# Designing an antibody Fv against an XRE family transcriptional regulator

The target is an XRE family transcriptional regulator from Alphaproteobacteria: MKRTHPGALREILATNLRRIRAEKGLSQDALADLCEIDRTYISGVERGLRNVSIDTLERLATGLRLEPWLLIRRPDADR

The starting Fv, numbered sequentially along its heavy (H:) and light (L:) chains, with target residues left unprefixed, is: VH: QVQLQESGAEVMKPGASVKISCKATGYTRTSYMIEWMKQRPGGGLEYIGEIYLGNGVTYYNEKFKGKATFTADTSSNTAYMQLSSLTSEDSAVYYCARYRYMHFYWGQGTTLTVSS VL: DIELTQSPATLSVTPGDSVSLSCRASQSVSNHLHWYQQKSHEPPRLLIKYGKYPESGIPSRFSGSGSGTDFTLSINSVETEDFGMYFCGQTLQRQMTFGGGTKLEIK

Modelled complex:
């Protein structure tokens, strides 16, 4: 039996990651280096194409000096 | 959780060099960065820079390039900061800190006194 | 570098007073601004992260507001254990910077 996936968190993560990376003035390459993650994987995450593991989420958050929940919160909740 | 233990207080003469250690203990199975901060008496914190314990990659605040040098011993989970050509302006408390999940886990601080 | 300017430099208050501490950034830090408390001979303690989110275990009398360049730490009904130094710090840039601090002291 094939399981469906919801997909909503991938879009949320992509939106938050693009915004926060831009706020910090980081290229995808620079973010990849900070997080020890492949640049093409970062691109895939920002396009909503990756099923990101909890460990990868933690790497992203650590490299960005964030708590991980900020990467998966609704993008416009804090205004 | 991770604890950071810094080396003890130092009293040094101008022109000398000193090496401050920061040993990470506790749950240390992941790569992480150690950040170094300076705090002069009655003053705020100054970011010196950082080192990644897993691969030794460093980043320095421009203000401290040539003053501070970071190294690490991954086998002992210890980061080091060497301060060179000491002057009285280097007298301060030096903290190492680890960032994890927005928590800065601070060492206890190393007091450096440079007196003539 | 992003400069953080804290005011006032000193607040002399009586326990029970409510106070506000200001932190102004020289350019926008979005919400990447945090508040720390430091007591004598201790490392800093995180109080408020991202301008407004209390750290776990922080008393509810502490609150933060603001974004961009202007941030406020509020203490509702100051208690005797609250006296000490308060710093803001920004993590927007890799080169973090901190304010010069506000000393909260007993009147």
């Amino acid at each position: 039996m094939k399981r469906t996936h919801p997909g909503a968190l991938r879009e949320i993560l992509a939106t938050n990651l693009r915004r926060i990376r831009a706020e910090k003035g980081l290229s995808q390459d620079a973010l990849a280096d900070l997080c020890e993650i492949d640049r093409t994987y970062i691109s895939g995450v920002e396009r909503g194409l990756r099923n990101v593991s909890i460990d990868t989420l933690e790497r992203l958050a650590t490299g960005l000096r964030l708590e991980p929940w900020l990467l998966i919160r609704r993008p416009d909740a804090d205004r | 959780q991770v604890q950071l233990q810094e080396s003890g207080a130092e009293v040094m003469k101008p022109g000398a060099s000193v090496k401050i250690s920061c040993k990470a203990t506790g749950y240390t199975r992941t790569s992480y960065m150690i950040e170094w901060m300076k705090q002069r008496p009655g003053g705020g914190l100054e970011y010196i820079g950082e080192i990644y314990l897993g691969n030794g990659v460093t980043y320095y605040n421009e203000k401290f390039k040539g003053k501070a040098t970071f190294t690490a011993d991954t086998s002992s989970n210890t980061a080091y900061m060497q301060l060179s050509s000491l002057t009285s302006e280097d007298s301060a408390v030096y903290y190492c800190a680890r960032y994890r999940y927005m928590h800065f886990y601070w060492g206890q601080g190393t007091t450096l006194t440079v007196s003539s | 570098d992003i400069e953080l300017t804290q005011s006032p430099a000193t607040l002399s208050v009586t326990p029970g007073d409510s106070v506000s501490l200001s932190c102004r950034a020289s350019q926008s830090v979005s919400n990447h601004l945090h508040w720390y408390q430091q007591k004598s001979h201790e490392p800093p303690r995180l109080l408020i992260k991202y301008g407004k989110y209390p750290e776990s275990g922080i008393p509810s009398r502490f609150s933060g507001s603001g974004s961009g360049t202007d941030f406020t730490l509020s203490i509702n009904s100051v208690e005797t254990e609250d006296f000490g130094m308060y710093f803001c710090g920004q993590t927007l840039q890799r080169q973090m910077t901190f304010g010069g601090g506000t000393k909260l002291e007993i009147k």

All structures and binding outcomes here are a computer model's predictions, not measurements.

## CDR-H3 and the light-chain loops

The first variant is H:H103Y + L:L92Y + L:R94G. H:H103 has no lasting contact, L:L92 rests against E23 and K24, and the backbones of L:L92 and L:R94 hydrogen-bond to K24 and R65, respectively. Do these edits compromise binding?

Yes, predicted binding is compromised, and the starting design remains the template, the best design so far. The model cannot place this variant reliably. A bulkier ring and a flexible glycine may unsettle CDR-L3, but no single edit can be blamed.

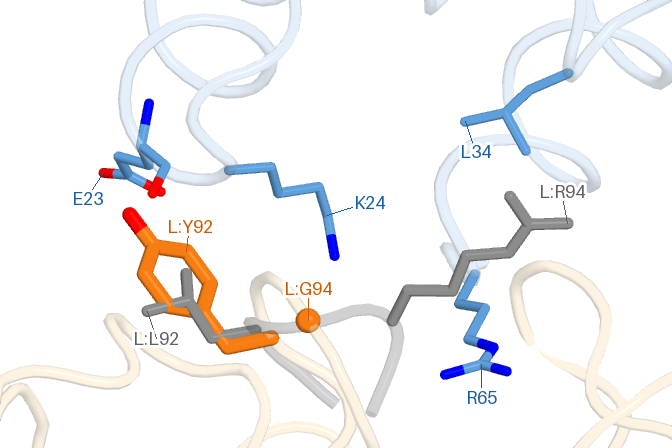
L:L92Y and L:R94G, laid onto the template's pose near E23, K24, L34 and R65, with old side chains gray, new ones orange and target residues blue. Only one of the repeated predictions is pictured each time, with dashes for its possible hydrogen bonds; the discussion ignores those that don't recur across predictions.

In H:S31F + H:Y99R, the serine only grazes E36, while the tyrosine lies against R65 and L66 and hydrogen-bonds to their backbone. Does this variant bind less well than the template?

Yes, far less well in the prediction, so it is dropped. Again no trustworthy pose emerges. An arginine beside R65 could be repelled, though the phenylalanine may also contribute.

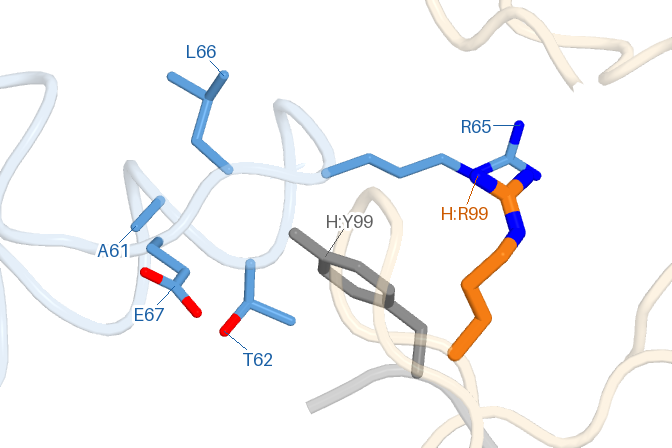
H:Y99R, laid onto the template's pose beside A61, T62, R65, L66 and E67.

Consider H:V57K + L:T91D. The valine, in CDR-H2, makes no stable contact, and the threonine, in CDR-L3, bonds to K24 through its backbone. Does the pair favour binding or disfavour it?

It favours predicted binding and becomes the template. H:K57 forms a salt bridge with D33, and L:D91 keeps the backbone bond. The new charge pair is a plausible cause, although neither edit is tested alone.

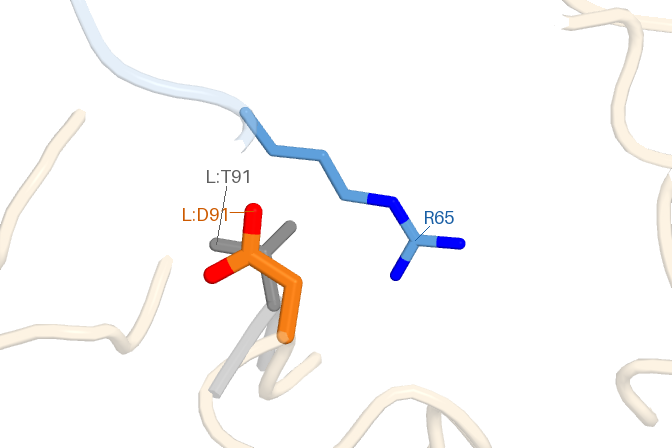
L:T91D, shown with the target's R65.

Now take H:M102I + L:H32Y. The methionine sits against L66 and E67, and the histidine, in CDR-L1, hydrogen-bonds to E23. Is binding compromised?

No, it is predicted to strengthen, and both edits join the template. H:I102 retains the E67 contact. L:Y32 keeps the bond to E23 and also lies against E23 and K24, while L:R94 gains a bond to the G63 backbone but comes close to the like-charged R65. The larger ring probably helps by covering the nonpolar stems of these helix side chains.

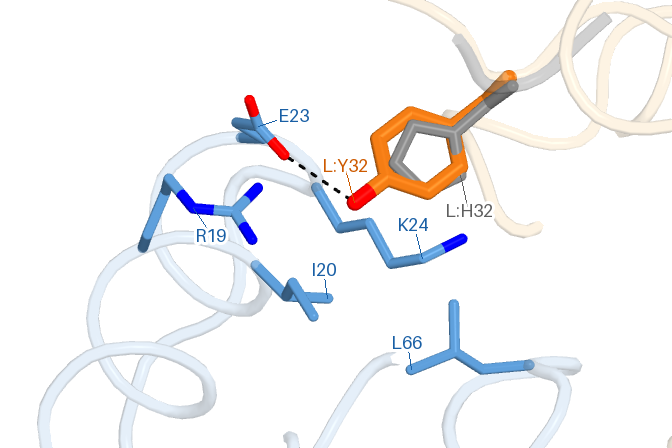
L:H32Y among R19, I20, E23, K24 and L66.

## Around R65, E67 and W69

H:Y52R + H:Y99R + L:Y32S replaces three tyrosines. The first touches E36, the second touches R65, and the third holds E23 and K24. Does this variant bind less well than the template?

Yes, the model expects weaker binding, and the template stands. H:R52 gains a salt bridge with E36, but H:R99 puts positive charge beside R65, and L:S32 loses hold of the target. Neighbouring hydrogen bonds to E23, E36 and R65 also disappear. One new salt bridge apparently cannot repay these losses.

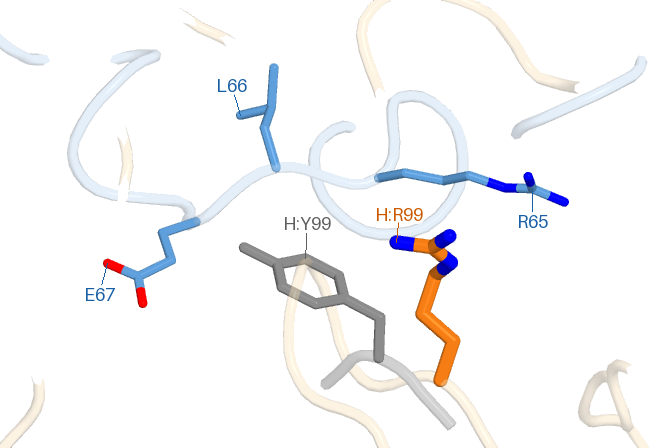
H:Y99R next to R65, L66 and E67.

In H:I102G + L:Y53T, the isoleucine contacts E67, while the CDR-L2 tyrosine leans on W69 and hydrogen-bonds to R73 and D78. Do the edits favour binding or disfavour it?

They disfavour it in the model and are discarded. H:G102 merely brushes L66 and E67, L:T53 has no lasting contact, and the salt bridge from L:K52 to D78 goes too. Threonine is probably too short to replace a ring that offers both surface and a far-reaching hydroxyl.

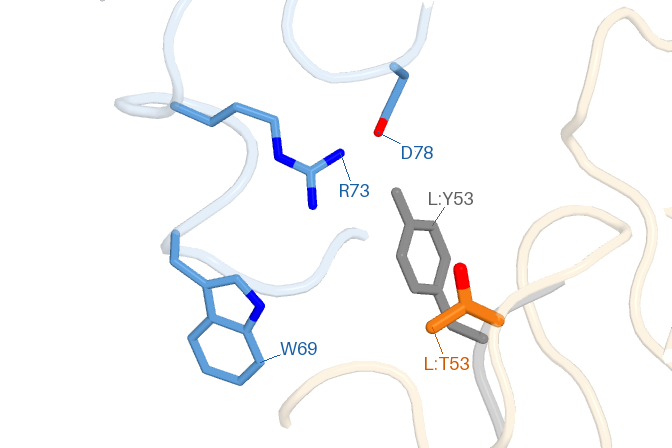
L:Y53T with W69, R73 and D78.

What about H:N55S + H:Y99G + H:I102G? The asparagine hydrogen-bonds to E36, the tyrosine rests on R65, and the isoleucine on E67. Do these smaller residues compromise binding?

No, predicted binding is about the same, and the template is kept. H:S55 preserves the E36 bond. The glycines hardly reach the target, but H:Y101 gains a backbone-to-backbone bond with E67 and H:Y52 bonds to the L34 backbone, perhaps compensating. Since glycine at H:102 is tolerated here, L:Y53T looks the likelier cause of the previous loss.

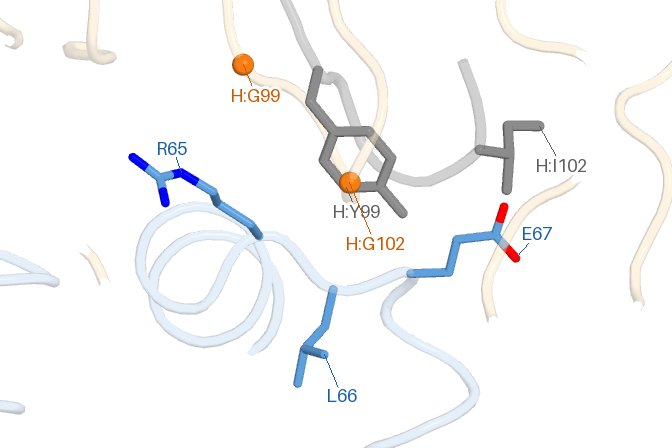
H:Y99G and H:I102G beside R65, L66 and E67.

L:D91S changes a single residue, whose backbone hydrogen-bonds to K24. Does this variant bind less well than the template?

No, it is predicted to bind better and takes over as the template. Serine keeps the backbone bond and nestles against R65. Around E36, H:K57 and H:Y59 take over from H:Y52 and H:N55. The edit clearly earns the credit, but the reason is uncertain: a small neutral side chain may simply settle more easily here.

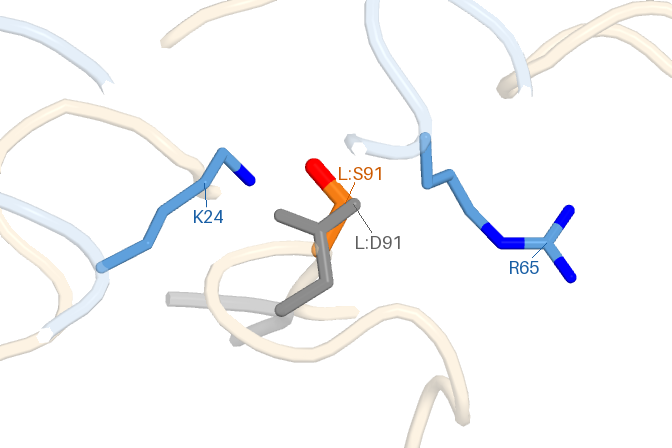
L:D91S with K24 and R65.

## The heavy chain opposite E58 and T62

For H:M33K + H:R100Y, note that the CDR-H1 methionine only skims T62, and that the arginine, first paired with E58, has no stable contact in this template. Is binding favoured or disfavoured?

The prediction is that it is disfavoured, so neither edit is kept. H:Y100 touches and hydrogen-bonds to E58, but H:K33 sits near the like-charged R65, and the contacts with E36 pass back to H:Y52 and H:N55. Repulsion is a tempting explanation, but this pair cannot establish it.

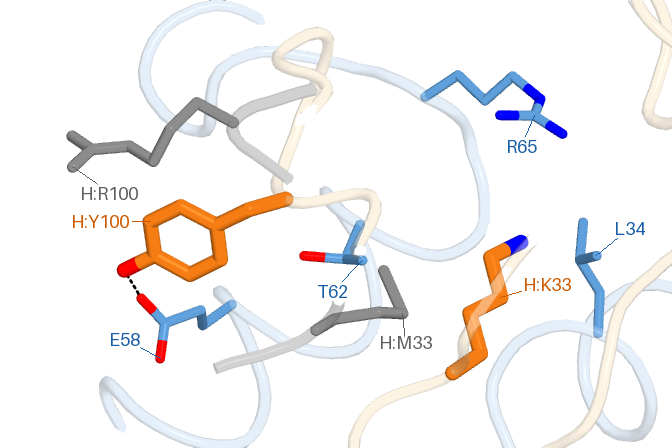
H:R100Y and H:M33K near L34, E58, T62 and R65.

H:M33K + H:Y99P + L:S30I puts the same lysine in different company. The methionine still skims T62, the tyrosine now contacts T62 and R65 and bonds to the T62 backbone, and the serine grazes E23. Does this set compromise binding?

It doesn't; predicted binding strengthens, and all three edits enter the template. H:P99 rests on T62 and L:I30 on E23. Proline may stiffen CDR-H3 while isoleucine adds contact surface. H:K33 is still near R65, and the E36 contacts shift just as before, so neither feature alone explains the previous result.

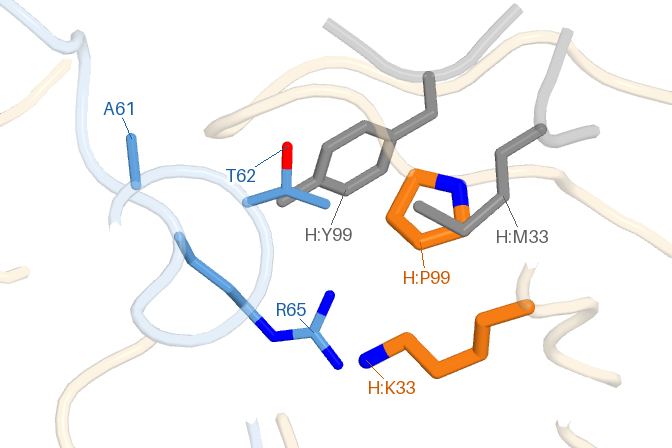
H:Y99P and H:M33K with A61, T62 and R65.

In H:R100Y + H:F104L + L:E55V, the arginine and phenylalanine lightly touch T62 and R65, respectively, and the glutamate lies near the like-charged E67. Does this variant bind less well than the template?

No, about as well by prediction, and the template stays. H:Y100 bonds to E58, H:L104 remains marginal, and L:V55 makes no stable contact. Adding a hydrogen bond and removing an apparent repulsion bring no net gain, which the contacts do not explain.

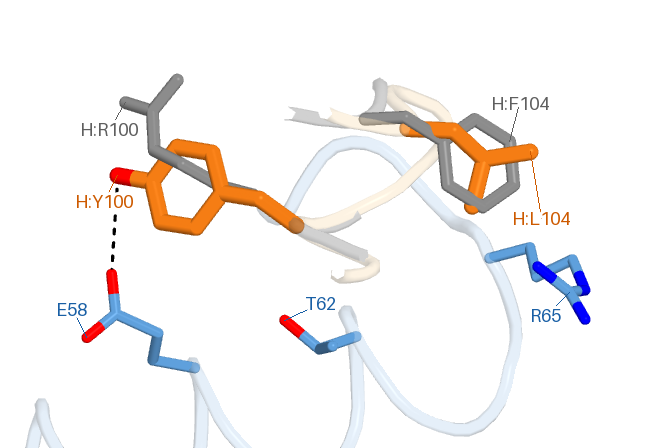
H:R100Y and H:F104L near E58, T62 and R65.

H:Y101E alters a CDR-H3 tyrosine that lies across E58, A61 and P68, hydrogen-bonds to E58, and bonds through its backbone to T62. Does it favour binding or disfavour it?

It disfavours modelled binding and is set aside. The glutamate contacts R65, L66 and E67 instead, while H:P99 loses T62 and H:H103 loses its bond to E67. The ring probably anchors the loop, and an acid is a poor substitute between E58 and E67.

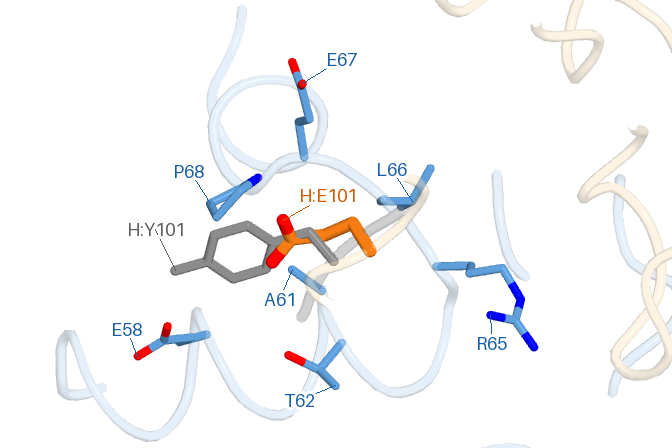
H:Y101E among E58, A61, T62, R65, L66, E67 and P68.

## The patches at K24 and E36

With H:N55S + L:S91D, the asparagine being replaced bonds to E36, while the serine touches R65 and bonds through its backbone to K24. Is binding compromised?

No, predicted binding is essentially intact, and the template is unchanged. Both new residues keep those contacts. H:I102 moves from R65 to E67, and bonds from H:H103 to E67 and from L:Y50 to the R65 backbone are lost. Serine's earlier advantage at L:91 may depend on its surroundings.

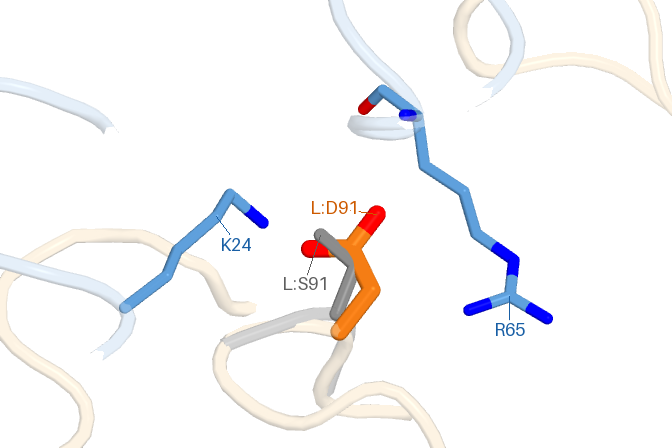
L:S91D beside K24 and R65.

H:F104L + L:S91D replaces that same serine, along with the phenylalanine that brushes R65. Does this variant bind less well than the template?

No, the prediction is again about level, so the edits are not adopted. Leucine hardly reaches R65, aspartate keeps the serine's contacts, and the same neighbouring shifts recur. The backbone bond to K24 survives with threonine, aspartate and serine, suggesting that it sets few demands on the side chain.

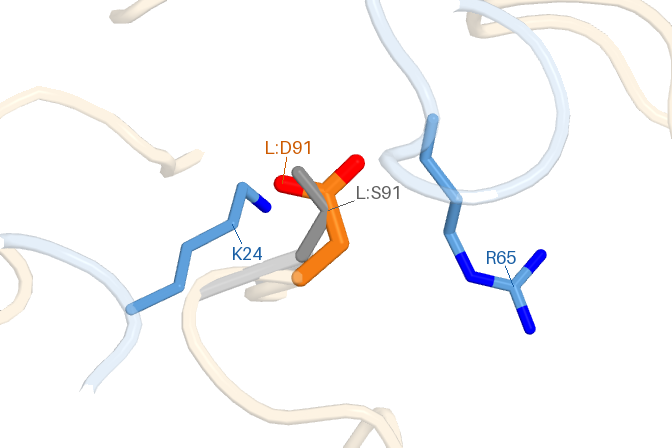
L:S91D with the target's K24 and R65.

H:S31N changes a CDR-H1 serine that only grazes E36. Does it favour binding or disfavour it?

Neither, it seems from the model, and the template stands. Asparagine brushes E36 and R59, and H:K57 gains a salt bridge with E36, to no evident benefit. This position is probably too peripheral for a modest polar swap to matter.

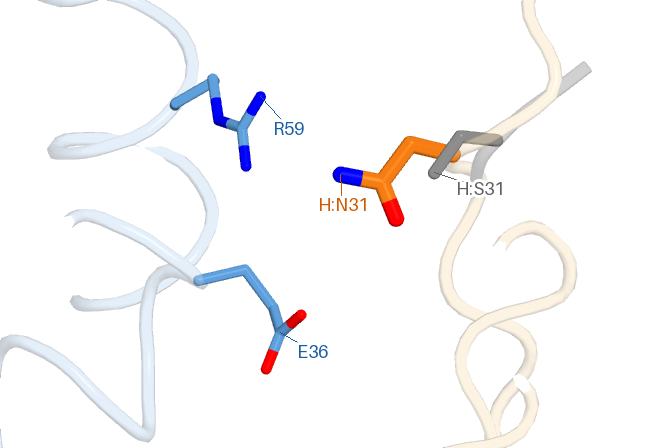
H:S31N near E36 and R59.

## What this target wants from a binder

The best design carries H:M33K + H:V57K + H:Y99P + H:M102I + L:S30I + L:H32Y + L:T91S. It has a confidently modelled interface and is predicted to bind far better than the start.

Its sequence is: VH: QVQLQESGAEVMKPGASVKISCKATGYTRTSYKIEWMKQRPGGGLEYIGEIYLGNGKTYYNEKFKGKATFTADTSSNTAYMQLSSLTSEDSAVYYCARPRYIHFYWGQGTTLTVSS VL: DIELTQSPATLSVTPGDSVSLSCRASQSVINYLHWYQQKSHEPPRLLIKYGKYPESGIPSRFSGSGSGTDFTLSINSVETEDFGMYFCGQSLQRQMTFGGGTKLEIK

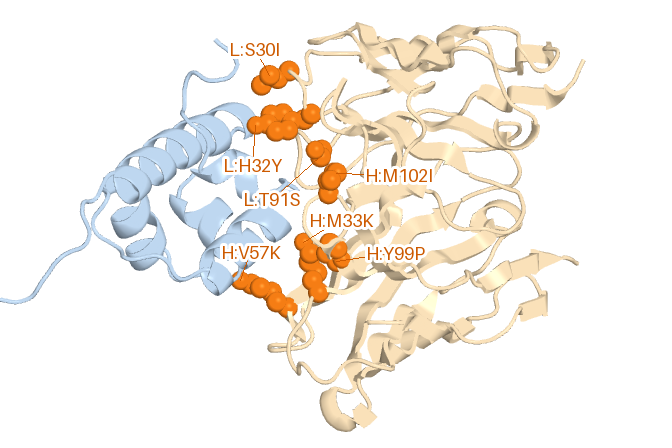
The whole final complex, with the target pale blue, the binder pale orange and the side chains that differ from the start as orange spheres.

The predictions favour tyrosines that combine broad contact with hydrogen bonding. H:Y101, across E58, A61 and P68, has the most direct support, followed by L:Y32 at E23 and K24. L:Y50 covers L66, E67 and L70 but is never varied. L:Y53 also seems worth keeping, although it shows no steady contact in the final model.

Around R65, the favoured design has a compact proline at H:99, a small residue at L:91, and nonpolar contacts from H:I102 and L:M96. Its salt bridges join H:E35 to R65, L:K49 to E67, and H:K57 and L:R94 to D33. Isoleucine at L:30 adds cover over E23. A small hydrogen-bonding residue at H:55 suffices for E36, and H:31 and H:104 tolerate modest changes.

The predictions argue against an acid at H:101 and, less directly, against arginine at H:99, short side chains at L:32 or L:53, and changing L:L92 and L:R94 together. Charge alone is an unreliable guide: the best design tolerates H:K33 near R65 and L:E55 near E67, so each edit is best judged alongside its neighbours.